The target was adenosylcobinamide kinase from Bacillaceae.

Target sequence: MGRCCTFWTSGCLTFTKRRGRVEVHLIIGGACSGKRKFVKSKWNDAAWVSSYEGQQLSHTWELNNSKTPLVLEGFENWIMKEIKLKRDHYEIRESYRLHMKNQLDLDREVIIIMLEIGRGIVPISEQERKLRDVLGWIQQDTAALCEEVYYLWHGMAKKMK

Starting minibinder sequence: SKAKRRRNILYQALAVLMDRAAELELAEGKVSKKAIKEARKARKILKKVLKSYGDDSEEARLGKRLVKRGKKAIKEAEKKNKQ

A model of the two together, with the target as the first chain:
Amino acid sequence: MGRCCTFWTSGCLTFTKRRGRVEVHLIIGGACSGKRKFVKSKWNDAAWVSSYEGQQLSHTWELNNSKTPLVLEGFENWIMKEIKLKRDHYEIRESYRLHMKNQLDLDREVIIIMLEIGRGIVPISEQERKLRDVLGWIQQDTAALCEEVYYLWHGMAKKMK
Amino acid sequence: SKAKRRRNILYQALAVLMDRAAELELAEGKVSKKAIKEARKARKILKKVLKSYGDDSEEARLGKRLVKRGKKAIKEAEKKNKQ
């Protein structure tokens, strides 16, 4: 919209199309990078589904009547449960990719917060190594689907797309 | 659209059963009758929703595996509760 659309005489009209489209945003950063604060500053009226608050991913069902933005966070905890159950890693990836595709079908703005694992010390346990790999795959799949991706580092946000 | 709504319903059913099955599978001891009942309900709902999908879709294949997982998780939870 930077250029003047007023010269298109057909009056293009439905400006709401540009503002009404479903948007999914991905926020990535390490522990203590300021992800939560950044999201709260931009989407202060959002409903949250957080593994850190003991909620499950299926709690989005309980919020599906809301029009407010939806924030999902703590995927590493949900994914670790599946790794502890020794689920096939490609099946875990497929499950989360399908979940993210479903977010594109919602009639509300969705913000996905994901922890970047691997900054600094190499994980010690086999389960933590598996978590790092699977989460990395899911982050790549999610980034490909999202309109905007932000990387947070020391409380600073860099827009990657 | 009707296709989008149907897909959303399927994915919600998938997510619910995945969570309910994991709750049963991760429990270290006996589980509540309510937890087992909720898992049975979630499995029944997913089975009903899957009837409207073709066998070849990614969603249908994942759903069928999850229905089997839920059946096993419920059976093992009931077995634990009897011991």
């Amino acid at each position: 919209m930077g250029r003047c659309c007023t010269f298109w005489t057909s009056g293009c009209l439905t400006f709401t199309k540009r503002r009404g489209r479903v948007e999914v945003h991905l926020i990535i950063g390490g522990a203590c990078s300021g992800k939560r604060k950044f999201v709260k500053s931009k989407w202060n009226d959002a409903a949250w589904v957080s593994s850190y608050e003991g909620q499950q991913l299926s709690h989005t069902w309980e919020l599906n009547n809301s029009k407010t933005p939806l924030v999902l966070e703590g995927f590493e905890n949900w994914i670790m449960k599946e790794i502890k159950l020794k689920r096939d890693h490609y099946e875990i990836r497929e499950s989360y990719r399908l979940h993210m595709k479903n977010q594109l079908d919602l009639d509300r703005e969705v913000i996905i917060i994901m922890l970047e694992i691997g900054r600094g010390i190499v994980p010690i346990s086999e389960q933590e190594r598996k978590l790092r790999d699977v989460l990395g795959w899911i982050q790549q799949d999610t980034a490909a689907l999202c309109e905007e991706v932000y990387y947070l580092w020391h409380g600073m946000a860099k827009k990657m797309k | 659209s009707k296709a989008k709504r149907r897909r959303n319903i399927l994915y919600q059913a998938l997510a619910v059963l995945m969570d309910r099955a994991a709750e049963l599978e991760l429990a270290e001891g006996k589980v509540s009758k309510k937890a087992i009942k909720e898992a049975r309900k979630a499995r029944k709902i997913l089975k009903k929703v899957l009837k409207s999908y073709g066998d070849d879709s990614e969603e249908a294949r994942l759903g069928k595996r999850l229905v089997k997982r839920g059946k096993k998780a419920i059976k093992e939870a009931e077995k634990k509760n009897k011991q």

Nothing was tested at the bench, so every structure and every effect on binding described here is a model's prediction.

## Trial 1

When introduced into the starting binder, Arg20Lys/Arg69Gln was predicted to impair binding severely. On the binder's first helix, Arg20 had hydrogen-bonded to target Gln56. On the third, Arg69 had formed a salt bridge with target Glu82, despite lying against the positive Arg87. Lysine keeps the charge but offers fewer hydrogen-bond donors, while glutamine cannot form a salt bridge. The variant could not be placed reliably on the target, so its contacts were unknown, and both edits were dropped.

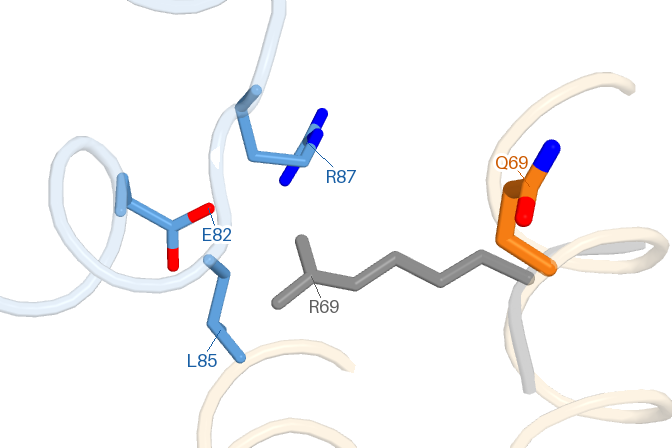
Arg69Gln, overlaid on the parent's pose near target Glu82, Leu85 and Arg87, with the old side chain gray, the new one orange and target residues blue. These views use one predicted model apiece and draw its polar contacts as dashes; the text follows the consensus of the predictions, so the two can differ.

## Trial 2

The computed call for Lys4Phe/Leu26Phe was that binding went sharply down. Near opposite ends of the first helix, binder Lys4 had rested against target Asp105, and binder Leu26 against target Lys81 and Leu85. No dependable complex emerged. Phenylalanine may have been a poor neighbor for the aspartate, or too bulky to replace the leucine. The parent sequence was kept.

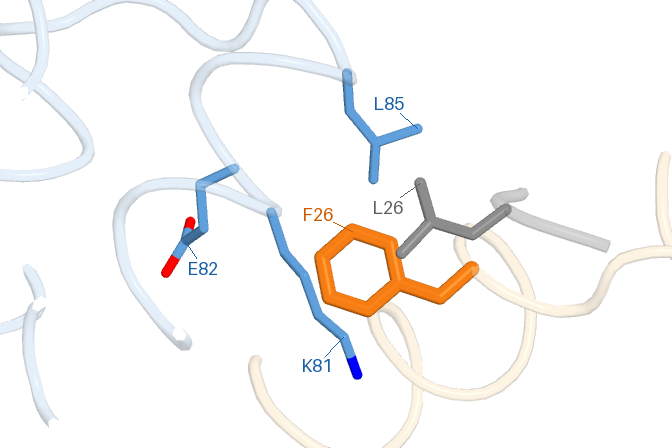
Leu26Phe beside target Lys81, Glu82 and Leu85.

## Trial 3

With Asn8Arg/Glu59Asp, what the model showed was looser binding. Binder Asn8 had only grazed target Asn102 and Asp105, and the longer arginine likewise just brushed Asn64, Asn102 and Leu106. Binder Asp59 still lay against target Leu98, as the glutamate had. Elsewhere, binder Val16 gained target Trp61 while binder Leu62 lost target Ser95. These small shifts did not clearly explain the decline, and the pair was set aside.

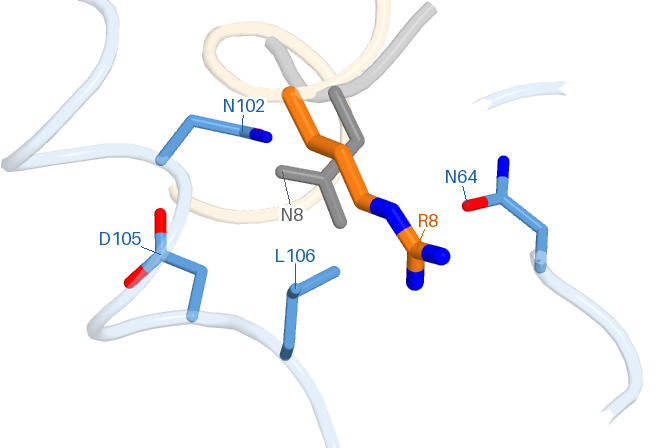
Asn8Arg near target Asn64, Asn102, Asp105 and Leu106.

## Trial 4

Introducing Asp19Asn/Leu26Met/Glu58Ile greatly weakened predicted binding. Binder Asp19 had hydrogen-bonded to both the side chain and backbone of target Ser58, a role that suits a carboxylate better than a neutral amide. Binder Glu58 had paired with target Arg97, which isoleucine cannot do, and methionine put a more flexible chain where binder Leu26 had met target Leu85. With no trustworthy pose, the causes could not be separated. The parent sequence stood.

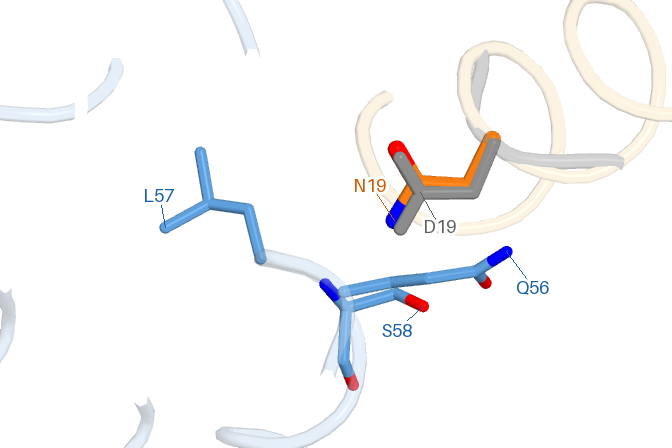
Asp19Asn, overlaid on the parent's pose beside target Gln56, Leu57 and Ser58.

## Trial 5

For Leu62Arg/Arg69Trp, the prediction was that binding fell steeply. Binder Leu62 had sat against target Glu91 and Ser95, so the first edit put a long, charged chain into a packing position. The second replaced the binder's partner for target Glu82 with a large neutral ring. Either might have disrupted the third helix's fit, but the model found no convincing arrangement to inspect. Neither was retained.

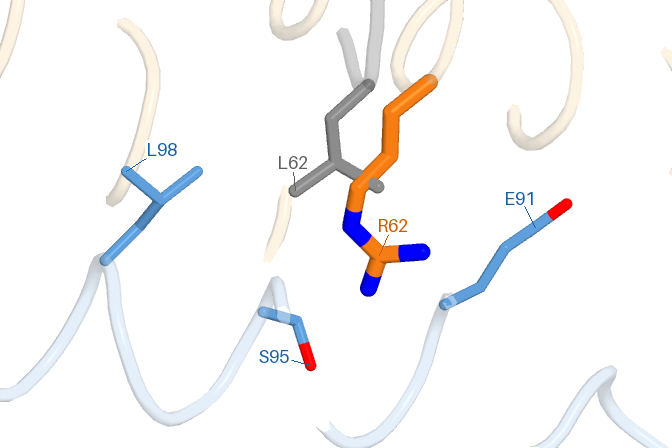
Leu62Arg near target Glu91, Ser95 and Leu98.

## Trial 6

Once Ala15Asp/Arg69Asn was introduced, the model showed much looser binding. Binder Ala15 had fitted against target Ser58, one helical turn from binder Asp19, so an aspartate there may have added both crowding and repulsion. Asparagine at binder position 69 lacked the charge and reach that had served target Glu82. The binder's placement became uncertain, and the edits were discarded.

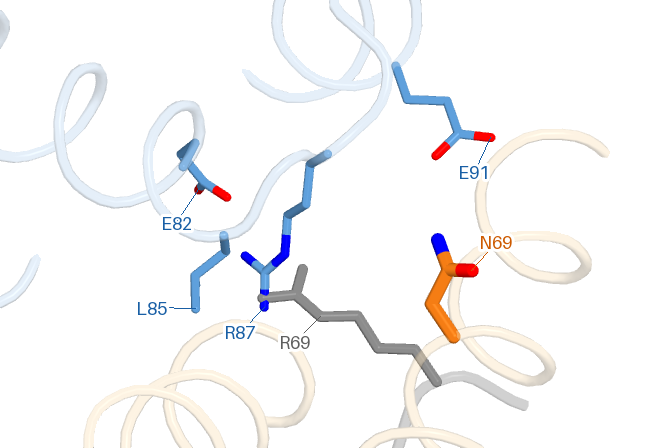
Arg69Asn near target Glu82, Leu85, Arg87 and Glu91.

## Trial 7

In this binder, Gln12Asn/Glu59Arg was predicted to impair binding. Both new side chains kept the old contacts, binder Asn12 with target Trp61 and binder Arg59 with target Leu98. Binder Arg65, however, no longer nestled against target Glu91. Shortening the amide or reversing the charge may have shifted the fit, though the contacts gave little evidence either way. The parent sequence was unchanged.

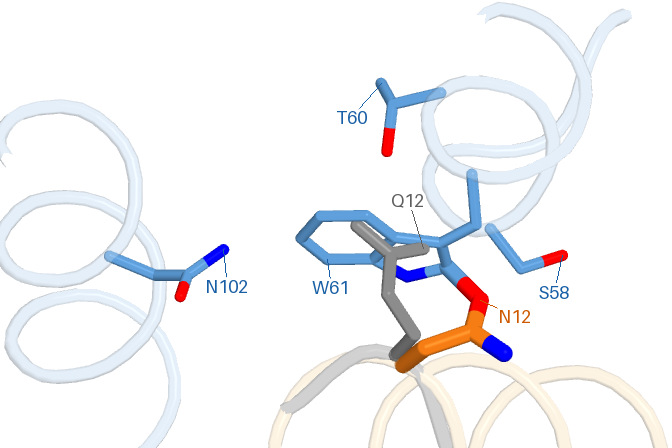
Gln12Asn near target Ser58, Thr60, Trp61 and Asn102.

## Trial 8

The modelled call for Lys4Pro/Arg7Asp was that binding went down. Binder Lys4 had touched target Asp105, and binder Arg7 had formed a salt bridge with it. Pro4 made no lasting contact, while Asp7 set one negative charge beside another. Farther along the helix, binder Arg20 lost its hydrogen bond to target Gln56. Turning attraction into repulsion was a plausible cause, and the edits were not kept.

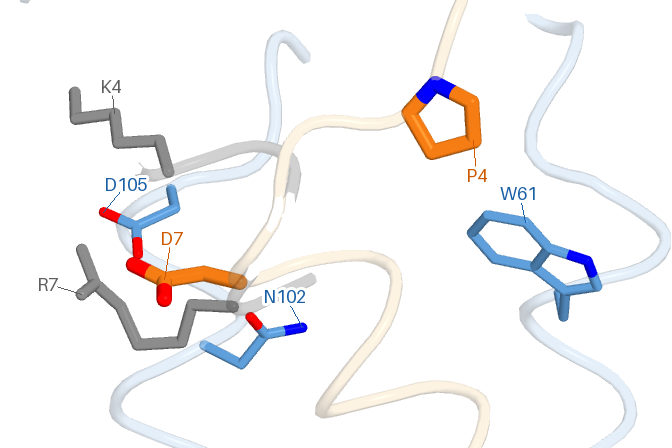
Lys4Pro and Arg7Asp near target Trp61, Asn102 and Asp105.

## Trial 9

With Arg7Lys/Val16Phe/Leu62Glu, we saw far looser binding in the prediction, and no well-defined complex. Lysine preserved the charge that binder Arg7 had offered target Asp105. The other edits were more drastic: phenylalanine added bulk where binder Val16 had met target Ser58, and binder Glu62 brought an acid close to target Glu91 and Glu94. Crowding and repulsion were both possible. The parent sequence remained.

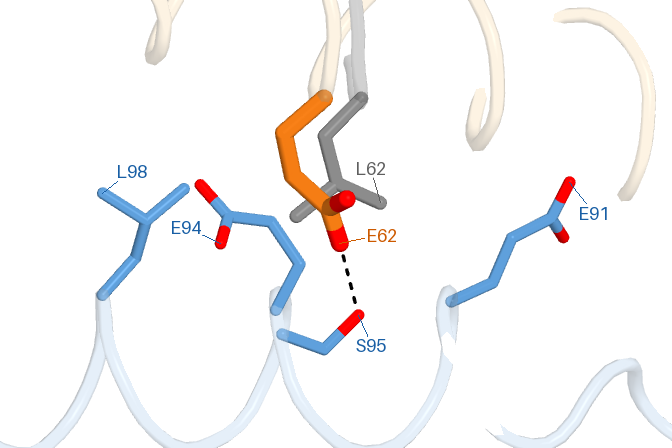
Leu62Glu near target Glu91, Glu94, Ser95 and Leu98.

## Trial 10

When introduced together, the edits Tyr11Arg/Gln12Ser/Glu58Asp badly impaired computed binding. Binder Tyr11 had lain against target Leu98 and Asn102, and an arginine there would approach the like-charged target Lys101. The other edits shortened the binder side chains that had reached target Trp61 and Arg97. These remained only possible explanations, since the variant had no reliable pose. None was carried forward.

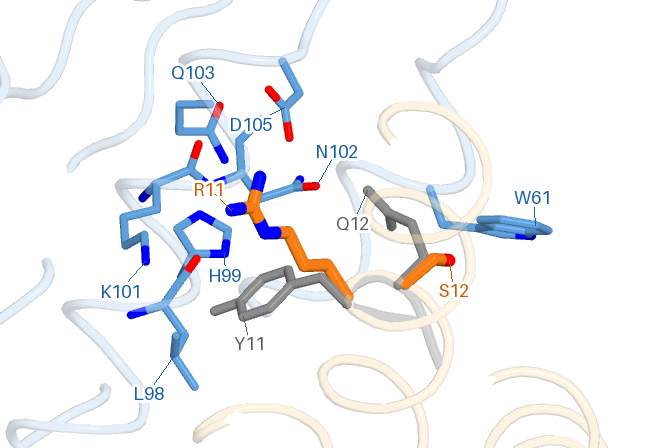
Tyr11Arg and Gln12Ser, overlaid on the parent's pose near target Trp61, Leu98, Lys101 and Asn102.

## Trial 11

For Asn8Arg/Met18Phe, the model's call was that binding went up. Binder Met18 had only skimmed target Glu82 and Tyr96, whereas Phe18 settled against both and against Ser95, suggesting that the broad ring filled underused space. Binder Arg8 now lay against target Trp61, hydrogen-bonded to the Asp105 backbone and formed a salt bridge with Asp107. The binder gave up contacts from Lys4 to target Asp105, Arg20 to target Gln56 and Leu62 to target Ser95.

Asn8Arg had also been part of the weaker variant in trial 3. That made Phe18 a tempting explanation, but neither edit was tested alone. Both entered the parent sequence.

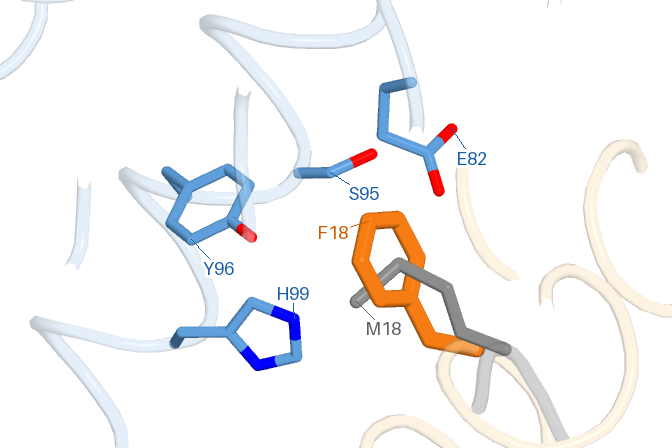
Met18Phe beside target Glu82, Ser95, Tyr96 and His99.

## Trial 12

On introducing Tyr11Ser/Glu23Asp/Glu76Lys, what we saw was tighter predicted binding. Binder Tyr11 had touched target Leu98, Asn102 and Asp105, while the much smaller serine sat against Trp61 and Asn102, perhaps letting the helix settle differently. Binder Asp23 hydrogen-bonded to target Gln56, which Glu23 had not done consistently in the parent. Binder position 76 stayed clear of the target before and after.

Elsewhere, binder Arg7 gained a backbone hydrogen bond with target Asn102 but approached the positive Lys101, and binder Phe18 traded target Tyr96 for Leu85. The salt bridges from binder Arg8 and Glu58 to target Asp107 and Arg97 disappeared. All three edits were carried forward, with the credit undivided.

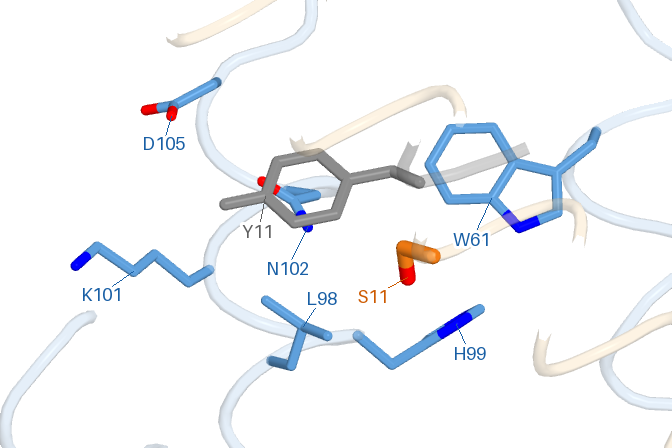
Tyr11Ser near target Trp61, Leu98, Lys101, Asn102 and Asp105.

## Trial 13

Added to this parent sequence, Gln12Arg/Leu26Val was predicted to impair binding greatly. Binder Arg12 still met target Trp61, and binder Val26 still met target Lys81 and Leu85. Binder Phe18 lost target Leu85 and binder Arg7 lost its backbone hydrogen bond with target Asn102, yet binder Glu58 and Arg65 regained salt bridges. This mixed picture did not account for so large a drop. The edits were dropped.

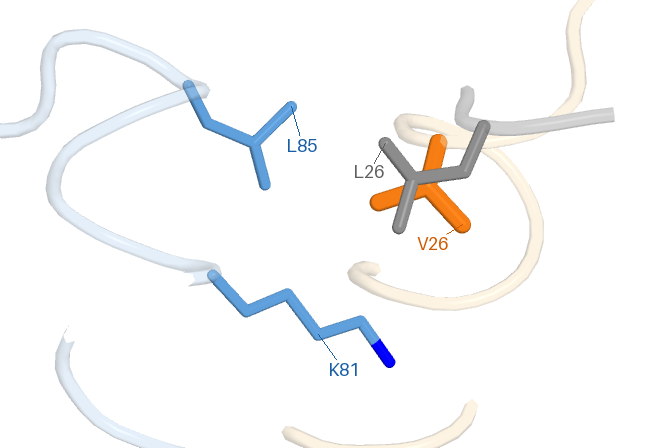
Leu26Val beside target Lys81 and Leu85.

## Trial 14

The computed verdict on Ala22Lys/Leu62Met/Arg69Phe was that binding went far down. Binder Ala22 had touched target Lys81, so a lysine there risked crowding and charge repulsion. Methionine lengthened the binder side chain facing target Glu91 and Glu94. Phenylalanine could not supply the hydrogen bond that binder Arg69 had made to the target's Leu85 backbone in this parent. No credible pose was found, and the parent sequence was kept.

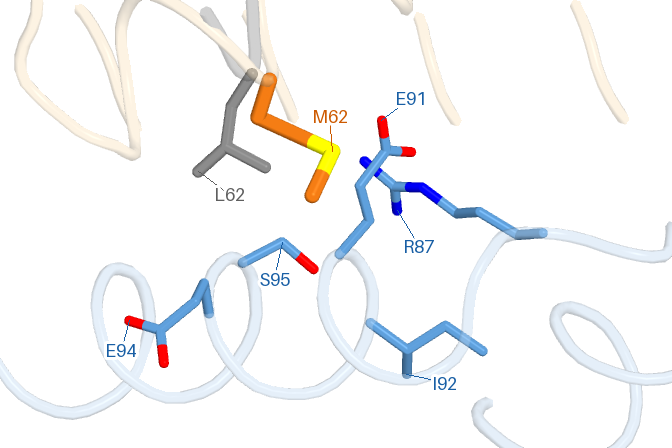
Leu62Met, overlaid on the parent's pose near target Arg87, Glu91, Glu94 and Ser95.

## Trial 15

With Arg61Lys/Leu62Val, what the model showed was tighter binding. Binder Arg61 had made no persistent contact, but Lys61 formed a salt bridge with target Glu94. Binder Leu62 had touched target Glu91 and Glu94, whereas Val62 lay against Glu94, Ser95 and Leu98. A compact hydrophobic group may have fitted this helix surface better, consistent with the losses in variants carrying arginine, glutamate or methionine there.

The first helix shifted its contacts too. Binder Leu14 gained target Leu98, and Phe18 recovered target Tyr96 while leaving Leu85 and Arg87. Binder Arg7 came against target Asp105 but lost its backbone hydrogen bond with Asn102. Both edits joined the parent sequence.

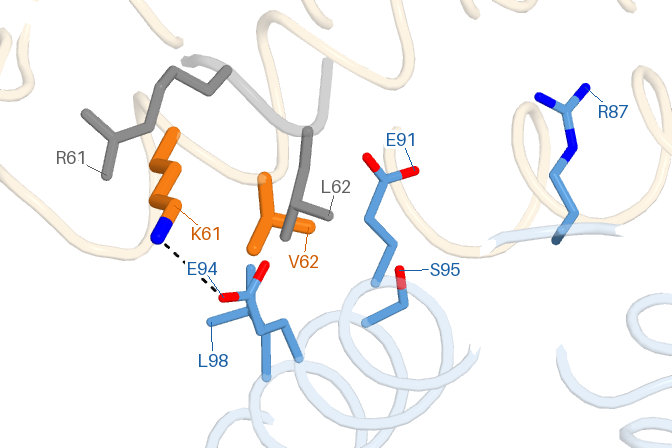
Arg61Lys and Leu62Val near target Glu91, Glu94, Ser95 and Leu98.

## Trial 16

Introducing Arg8Glu/Leu14Ala impaired predicted binding. In this parent, binder Arg8 had only brushed target Trp61, Asn65 and Leu106, and Glu8 kept just a faint contact with Trp61. Binder Leu14 had rested against target Leu98 and His99, which alanine no longer reached. Lost hydrophobic packing was a reasonable explanation, although the charge reversal near target Asp105 and Asp107 may have contributed. Neither edit was retained.

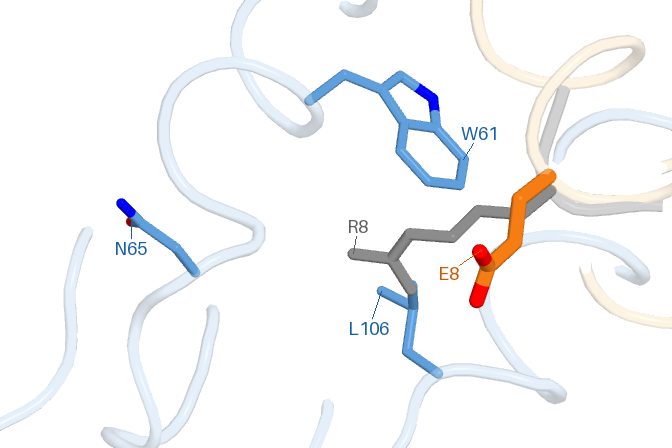
Arg8Glu near target Trp61, Asn65 and Leu106.

## Trial 17

The prediction for Leu14Met/Asp23Ile was that binding went sharply down. Methionine remained hydrophobic but lacked the branched shape that binder Leu14 had presented to target Leu98 and His99. Isoleucine could not replace binder Asp23's hydrogen bond to target Gln56. The model could not settle on a placement, leaving either edit suspect, and the parent sequence stayed.

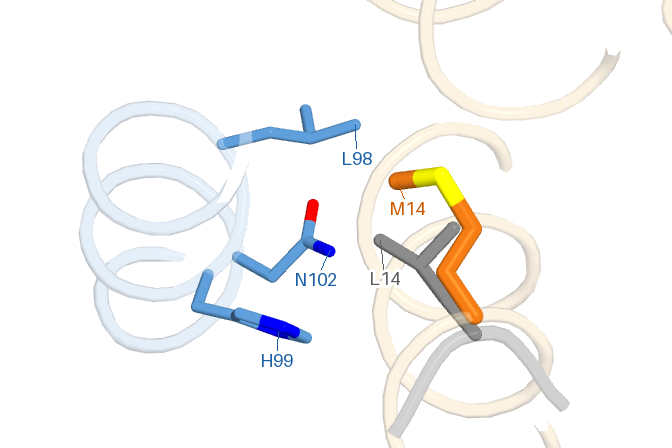
Leu14Met, overlaid on the parent's pose near target Leu98, His99 and Asn102.

## Trial 18

With Tyr53Val/Gly54Asp, the model showed much looser binding, although neither binder loop position engaged the target before or after. Binder Arg7 lost contacts with target Asn102 and Asp105, and binder Leu14 lost target Leu98, while binder Lys4, Phe18 and Arg69 gained others. Glycine allows backbone angles that most residues disfavor, so the altered loop may have repositioned the helices. The edits were discarded.

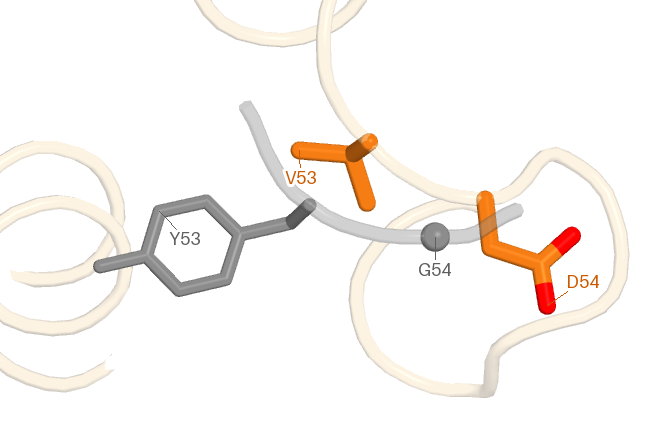
Tyr53Val and Gly54Asp, with no target residue close enough to be drawn.

## The resulting design

The best design came from trial 15 and carried Asn8Arg/Tyr11Ser/Met18Phe/Glu23Asp/Arg61Lys/Leu62Val/Glu76Lys. Its predicted binding was far better than that of the starting binder, and its interface was modelled with confidence.

Final sequence: SKAKRRRRILSQALAVLFDRAADLELAEGKVSKKAIKEARKARKILKKVLKSYGDDSEEAKVGKRLVKRGKKAIKKAEKKNKQ

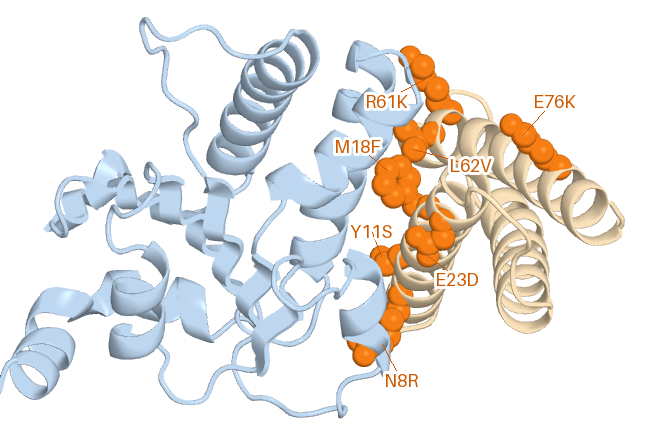
The final complex, with the target pale blue, the binder pale orange and side chains that differ from the start shown as orange spheres.

Because edits always came in groups, the preferences at single positions were inferences. At the center, the predictions favored hydrophobic side chains of well-matched size: binder Leu14 against target Leu98 and His99, binder Phe18 against target Glu82, Ser95, Tyr96 and His99, and the compact binder Val62 against target Glu94, Ser95 and Leu98. Binder Leu26 covered target Lys81 and Leu85, and every variant replacing it fared worse.

Along the first helix, they favored a small binder Ser11 hydrogen-bonding to target Asn102, with binder Gln12 against target Trp61. Binder Ala15 and Val16 sat beside target Ser58, while binder Asp19, Arg20 and Asp23 supplied hydrogen bonds to the target stretch from Gln56 to Ser58.

Around this center, they favored complementary charges. Positive binder residues Lys4, Arg7, Lys61, Arg65 and Arg69 met target Asp107, Asp105, Glu94, Glu91 and Glu82, respectively. Binder Glu58 and Glu59 served the target's Arg97 and Lys101 patch, and binder Glu25 paired with target Arg87.

The predictions argued against acids facing target Asp105, bulk or charge at binder positions 15, 16 and 22, and long or charged side chains at 62. They also argued against replacing binder Leu14 or Arg69, or altering the binder's Tyr53 and Gly54 loop, even though it made no lasting contact with the target.